# A nanobody against the Acaryochloris ParB/Sulfiredoxin domain-containing protein

Target sequence: MSIHRYDLQLTENLSISKIKIDQEIQVLSKSNDAVISEFAEAMRKGADFPPITVFYDGSEYWLADGFSRIKAKEANGDSYILAEVEFGSRHEAKLYAVVTNTNQKSN

Starting nanobody, numbered sequentially: QVQLVESGGGLVQPGGSLRLSCAASGFISSEYVNSWVRQAPGEGFEWVSSILPGGETDDGDSAKGRFTTSRDDAKNTLYLQMSNLQPEDTGVYYCATRRVSASSGPRRSWGQGTQVTVSS

Modelled complex:
């Protein structure tokens, strides 16, 4: 398997059961039910969603972005979700999630 | 675009030390997390360590107690000081950058890697 340096993207269809959520991040993952329902319906109609972001620390996958998307997949009874895999710890996943949530307007 | 060039790899005996360097261009360390990732022959990628914009380091299990990650912001250079190297540390070592959040910065970049071989 050949991996190109500039375009290395580790994207995989990951089992939702393998994805862990840091306890402190669960507060940030209080998703709007209307948004989850809207996403779930759009998914059933074939809409494309960007991959979620997870951090792999060598043992576990930690959710860092895409909380509403994963909940929508669960609501549809799906077992898998497309994920972009970053390398890093549970702590780094938490920081990524916190910064993403606080900086949404700055981008 | 961020461009990354690793150097400092080589052949070393078990118990030995190496310092890897990663010269970066076109980025400001305050906007990126810098990481070391390695790949042993025939294996997947293994996270080694990261250094966050504020200078805090985060080490994977394989690095704790043996490897020290540092950054010289004036030179845009990332370092990995490795000590007490063992055959299991053999592999290609890559430096990488990533965004601090989903909504900011350019996407992840990787260097070409530098080979570390630990053999008696």
């Amino acid at each position: 398997m050949s991996i190109h340096r500039y375009d290395l993207q580790l994207t995989e269809n990951l089992s939702i059961s393998k994805i862990k959520i840091d306890q402190e991040i669960q507060v940030l993952s209080k998703s709007n039910d209307a948004v989850i329902s809207e996403f779930a319906e759009a998914m059933r109609k074939g809409a494309d969603f960007p991959p979620i972001t997870v951090f792999y620390d060598g043992s576990e996958y930690w959710l860092a972005d895409g909380f509403s998307r994963i909940k929508a997949k669960e609501a549809n009874g799906d077992s898998y979700i497309l994920a972009e895999v970053e390398f890093g710890s549970r702590h780094e996943a938490k920081l990524y999630a916190v910064v993403t949530n606080t900086n949404q307007k700055s981008n | 675009q961020v461009q990354l060039v690793e150097s400092g790899g080589g052949l070393v005996q078990p118990g030995g030390s190496l310092r890897l360097s990663c010269a970066a261009s076109g980025f400001i360390s305050s906007e990126y997390v810098n990481s070391w990732v390695r790949q042993a022959p025939g294996e997947g990628f293994e996270w080694v360590s990261s250094i966050l914009p504020g200078g805090e380091t985060d080490d994977g299990d394989s690095a704790k107690g043996r490897f020290t990650t540092s950054r010289d912001d004036a030179k845009n250079t990332l370092y990995l000081q490795m000590s007490n190297l063992q055959p299991e540390d053999t592999g290609v070592y890559y430096c990488a950058t990533r965004r601090v959040s989903a909504s900011s910065g350019p996407r992840r970049s990787w260097g070409q890697g530098t080979q570390v071989t630990v053999s008696s």

All structures and binding effects here are computed and would need confirming by experiment.

## The CDR loops and the target helix

What happens when the binder takes R to F at position 98 and V to F at position 100?

Predicted affinity rises, and this mutant becomes the working design. In CDR3, R98 lay against target F55 and formed a salt bridge with E92; F98 instead meets target E86 and Y96. F100 rests on target L95, Y96 and V99, a helical patch that V100 only grazed. Hydrophobic burial may outweigh the lost bridge, though neither swap is tested alone.

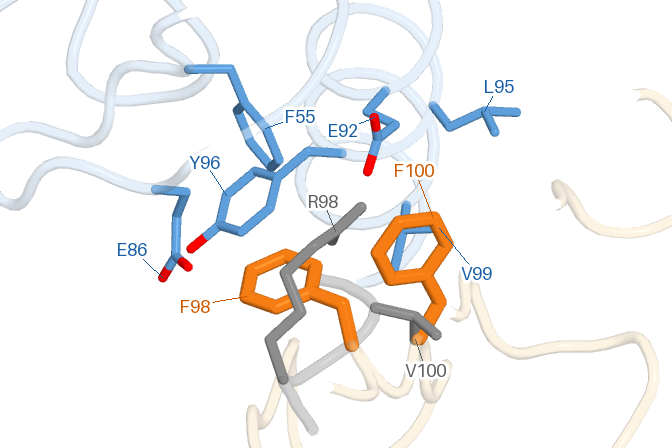
R to F at 98 and V to F at 100 (old side chains gray, new orange), with target F55, E92 and Y96 in blue. Each close-up shows one of several predicted models, with close polar atoms joined by dashes; the text follows the consensus of the predictions, so the two can differ.

How do S to T at position 50, E to D at position 56 and G to L at position 105 fare?

Together they are expected to reduce affinity. T50 keeps serine's hydrogen bond to target E92, D56 loses a faint contact with target H91, and position 105 makes no lasting contact either way. These small differences leave the decline unexplained.

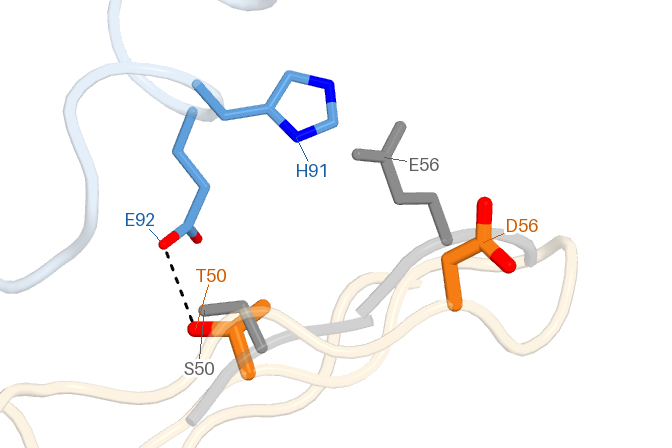
S to T at 50 and E to D at 56, near target H91 and E92.

## Around the target's glutamates

What follows from P to Y at position 53 with R to Q at position 108?

Predicted affinity falls sharply, and the complex cannot be modelled reliably. In the working design, P53 touches target L95 and R108 forms a salt bridge with target E86. Glutamine lacks that charge, though the bulky tyrosine could also be responsible.

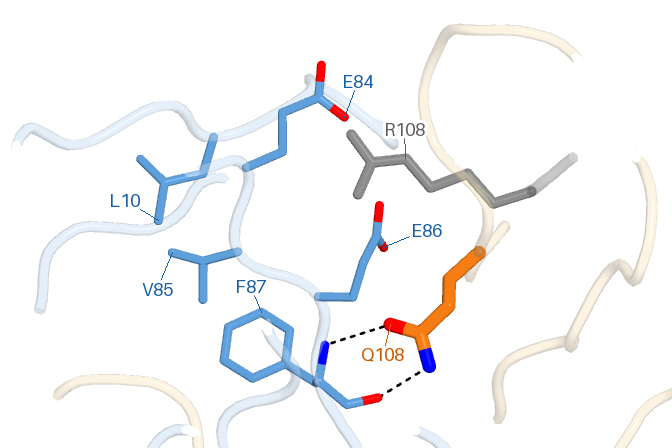
R to Q at 108, beside target E84 and E86.

What about S to T at position 103, P to G at position 106 and R to A at position 108?

This mutant scores far below the working design, with no dependable placement on the target. Binder S103 and P106 made little or no contact, so losing R108's salt bridge is a plausible cause.

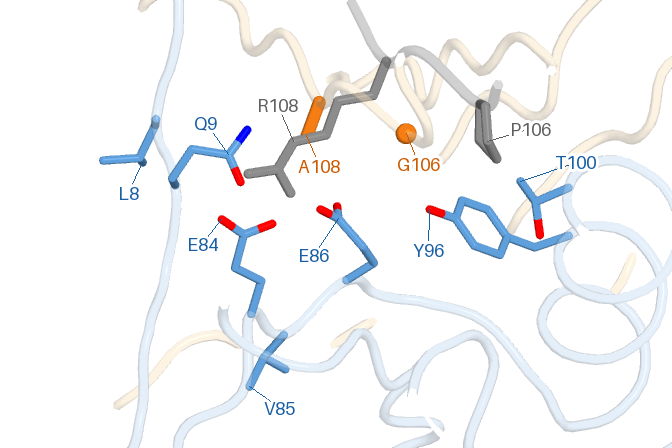
R to A at 108 and P to G at 106, with target E86 and Y96.

How does the binder respond to S to P at position 35 and S to K at position 50?

The pair is computed to be strongly unfavorable, leaving the binding mode uncertain. S35 grazed target E92, and S50 hydrogen-bonded to it. Lysine offers a complementary charge but may not fit, while proline could distort the binder's backbone.

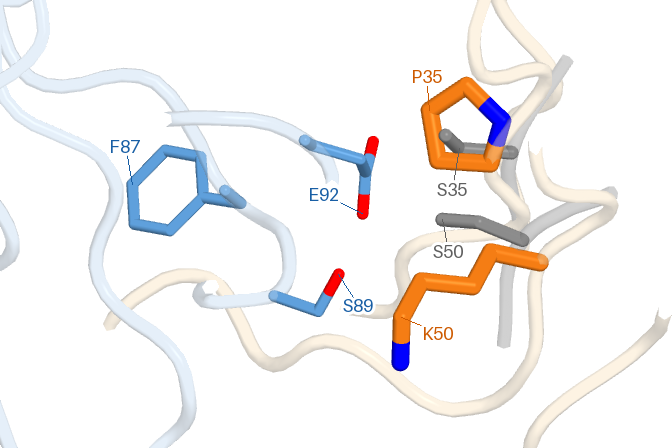
S to P at 35 and S to K at 50, overlaid on the earlier pose near target E92.

What comes of P to I at position 53 and F to Q at position 100?

Predicted affinity decreases greatly, and no trustworthy complex emerges. Both original residues touched target L95, and F100 also covered Y96 and V99. Polar glutamine may suit that patch poorly, but its effect cannot be separated from isoleucine's.

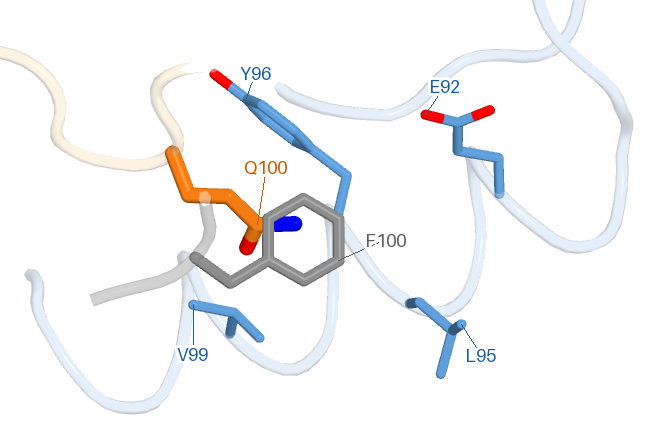
F to Q at 100, facing target L95, Y96 and V99.

What does R to D at position 108 do alone?

It is expected to reduce affinity severely, and the new contacts are unresolved. Arginine paired with target E86, whereas aspartate is short and negative, and would probably be repelled by that acidic strand.

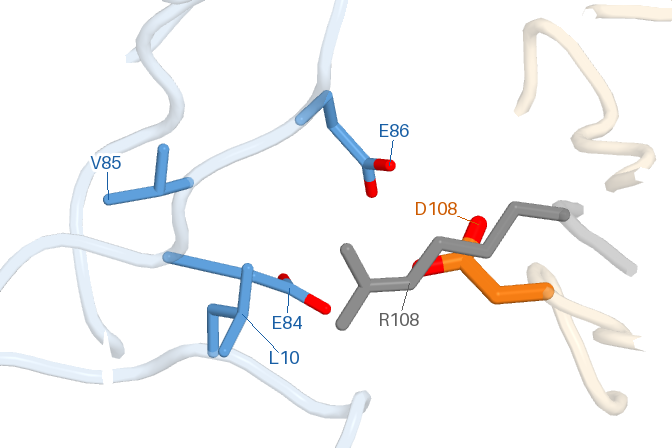
R to D at 108, near target E84 and E86.

## The middle of CDR3 and the polar contacts

Does S to L at position 103 matter?

Predicted affinity falls. Neither side chain holds a contact with the target, although binder P53 loses touch with target L95. The effect may be indirect, as nothing local explains it.

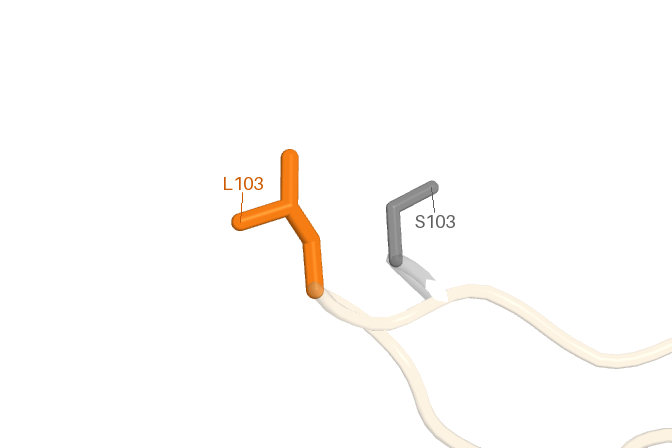
S to L at 103, with the old binder overlaid on the new pose and no target residue close enough to draw.

Where do S to K at position 50, A to H at position 102 and P to F at position 106 lead?

The mutant scores far below the working design and cannot be placed with confidence. A102 and P106 only brushed target N103 and Y96, respectively, while S50 bonded to target E92. Every swap adds bulk, so crowding is possible at any of them.

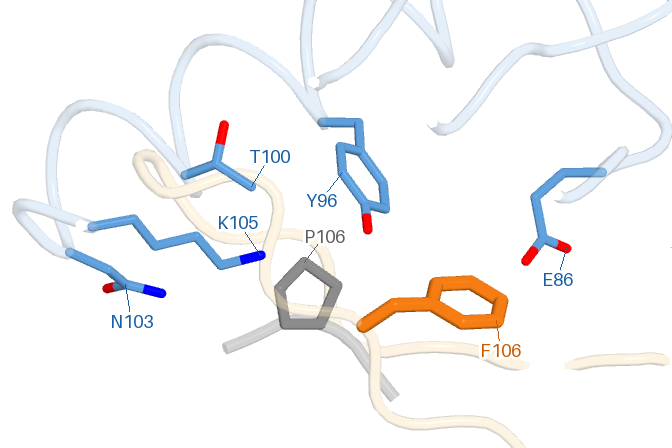
P to F at 106, overlaid on the earlier pose near target Y96 and N103.

And S to Y at position 50 by itself?

Predicted affinity decreases steeply, with no reliable bound structure. Tyrosine retains a hydroxyl but carries it on a large ring, suggesting that the space where serine meets target E92 is tight.

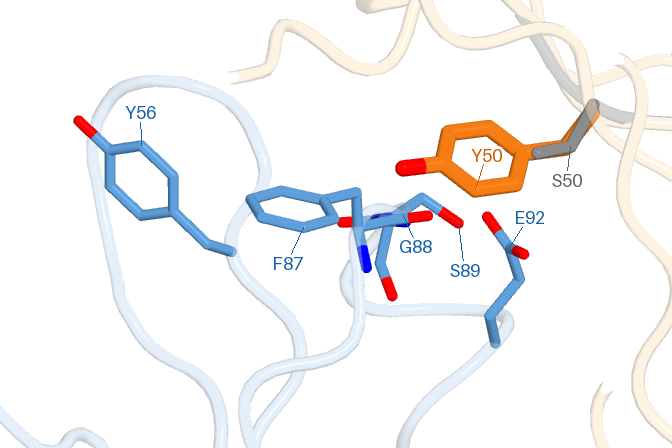
S to Y at 50, overlaid on the earlier pose beside target F87, S89 and E92.

How does R to Y at position 108 compare?

It is computed to be highly unfavorable, and the binder's placement becomes doubtful. Tyrosine is large but cannot form arginine's salt bridge to target E86. Alongside the other replacements here, this points to a need for positive charge.

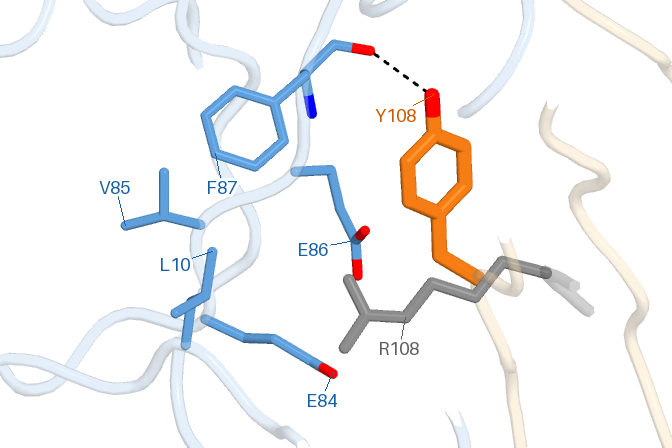
R to Y at 108, near target E84, E86 and F87.

## CDR2 and the start of the helix

What is the effect of L to A at position 52?

Predicted affinity falls a long way, and no convincing complex forms. Leucine lay against target H91 and E92, a surface that alanine's methyl group is probably too small to cover.

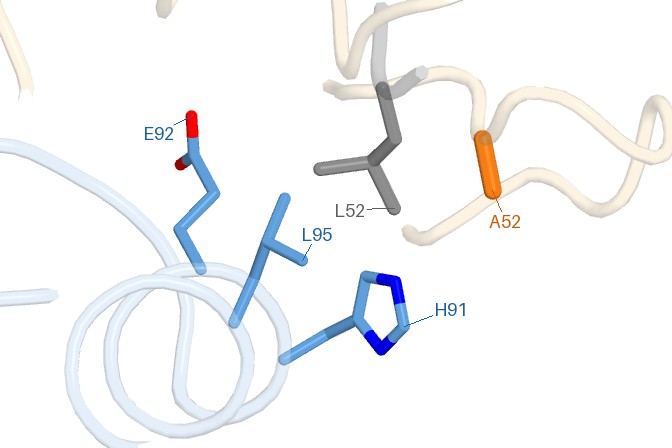
L to A at 52, opposite target H91, E92 and L95.

What is the effect of L to F at position 52?

This swap is expected to enhance affinity and joins the working design. F52 keeps leucine's contacts with target H91 and E92 and also reaches L95, which binder P53 now releases. Taken with the alanine result, this suggests that fuller coverage of the helix helps.

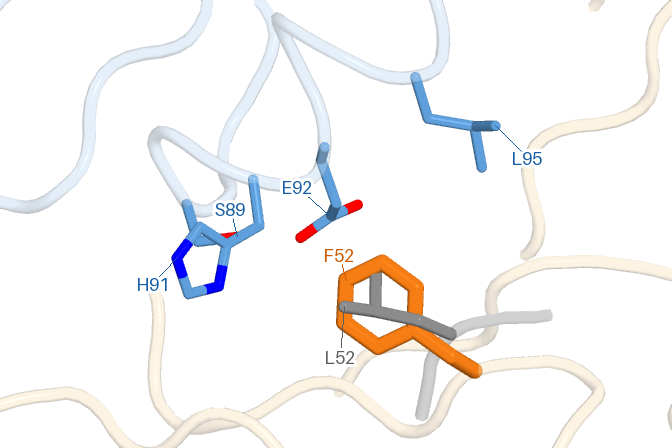
L to F at 52, opposite target H91, E92 and L95.

## CDR3 around target Y96

What changes with P to I at position 106 and S to M at position 109?

Predicted affinity stays about level, so neither swap is kept. I106 adds target V99 to proline's contact with Y96, and position 109 still only skims the target's N-terminal region. The added contact brings no evident net gain.

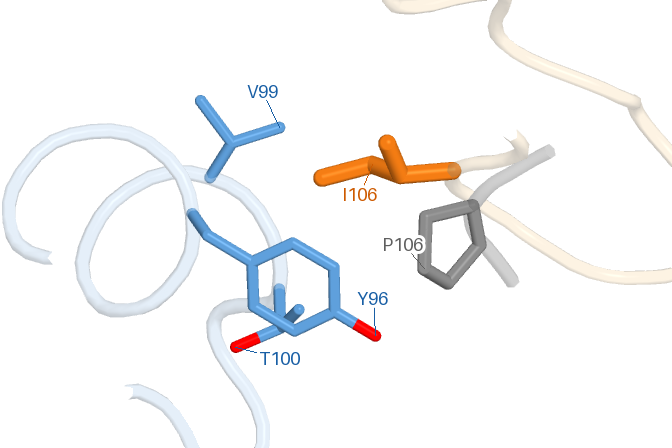
P to I at 106, near target Y96, V99 and T100.

How do F to L at position 98, F to G at position 100 and A to H at position 102 turn out?

Predicted affinity decreases drastically, and the bound arrangement is uncertain. F98 met target F55, E86 and Y96, F100 met target Y96 and V99, and A102 grazed target N103. Removing both rings may strip away packing, though glycine's flexibility or histidine's bulk could contribute.

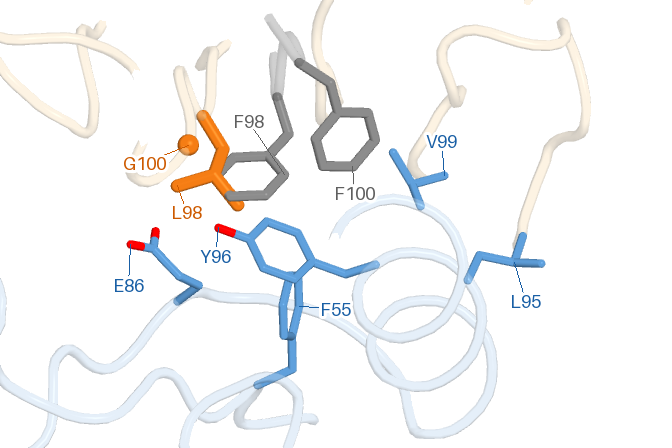
F to L at 98 and F to G at 100, with target F55, Y96 and V99.

How do F to R at position 98, F to V at position 100 and P to G at position 106 turn out?

This mutant scores above the working design and replaces it. R98 keeps contact with target F55 and regains the E92 salt bridge, while binder S50 loses its hydrogen bond there. V100 rests on target L95 rather than Y96 and V99, and G106 only brushes Y96, where proline sat against it.

The first mutant's swaps are thus undone. F52 or a more flexible G106 may change which residues suit positions 98 and 100, but no mutant isolates the cause.

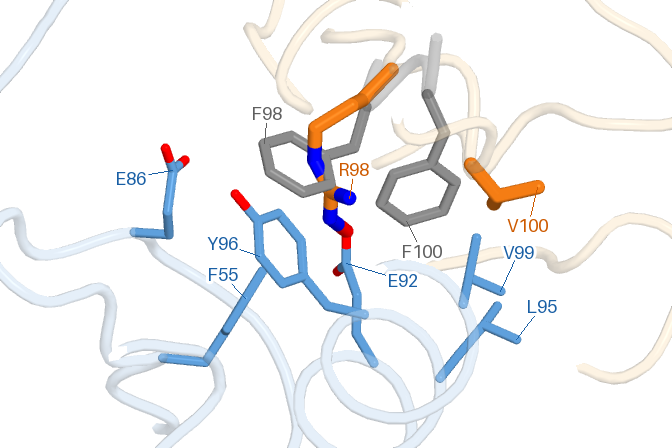
F to R at 98 and F to V at 100, with target F55, E92 and L95.

## The whole interface

The best design overall is: QVQLVESGGGLVQPGGSLRLSCAASGFISSEYVNSWVRQAPGEGFEWVSSIFPGGETDDGDSAKGRFTTSRDDAKNTLYLQMSNLQPEDTGVYYCATRRVSASSGGRRSWGQGTQVTVSS

It differs from the start only by L to F at position 52 and P to G at position 106. Its predicted affinity is far higher, and its interface is modelled with moderate confidence.

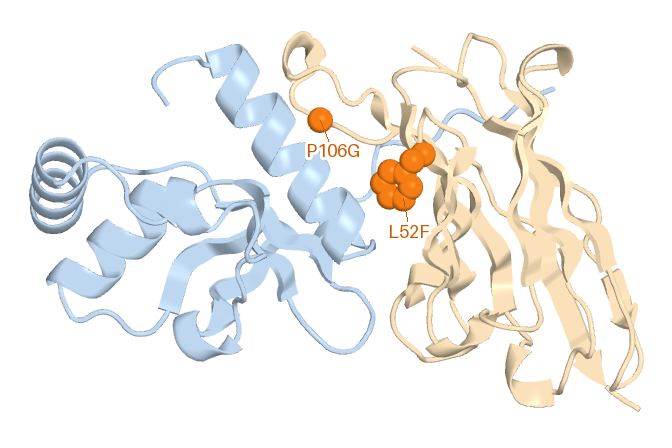
The final complex, with the target pale blue, the binder pale orange and the changes at 52 and 106 as orange spheres.

The predictions favor a large hydrophobic side chain at binder position 52, with phenylalanine covering target H91, E92 and L95. They also favor arginine at 108, which in the final model pairs with target E92 and hydrogen-bonds to the backbone of target F87. Binder positions 98 and 100 appear to depend on context: two phenylalanines can serve, but the best design combines charged R98 and nonpolar V100 with G106.

Binder V37, F45, W47 and W110 supply hydrophobic packing around target F87, and binder D58 hydrogen-bonds to target S89 and H91, though none of these is varied.

The predictions argue against removing the positive charge at binder position 108, shrinking 52, adding bulk at 50 or placing leucine at 103. Glutamine and glycine at 100 also look risky, although each is tested only alongside other swaps.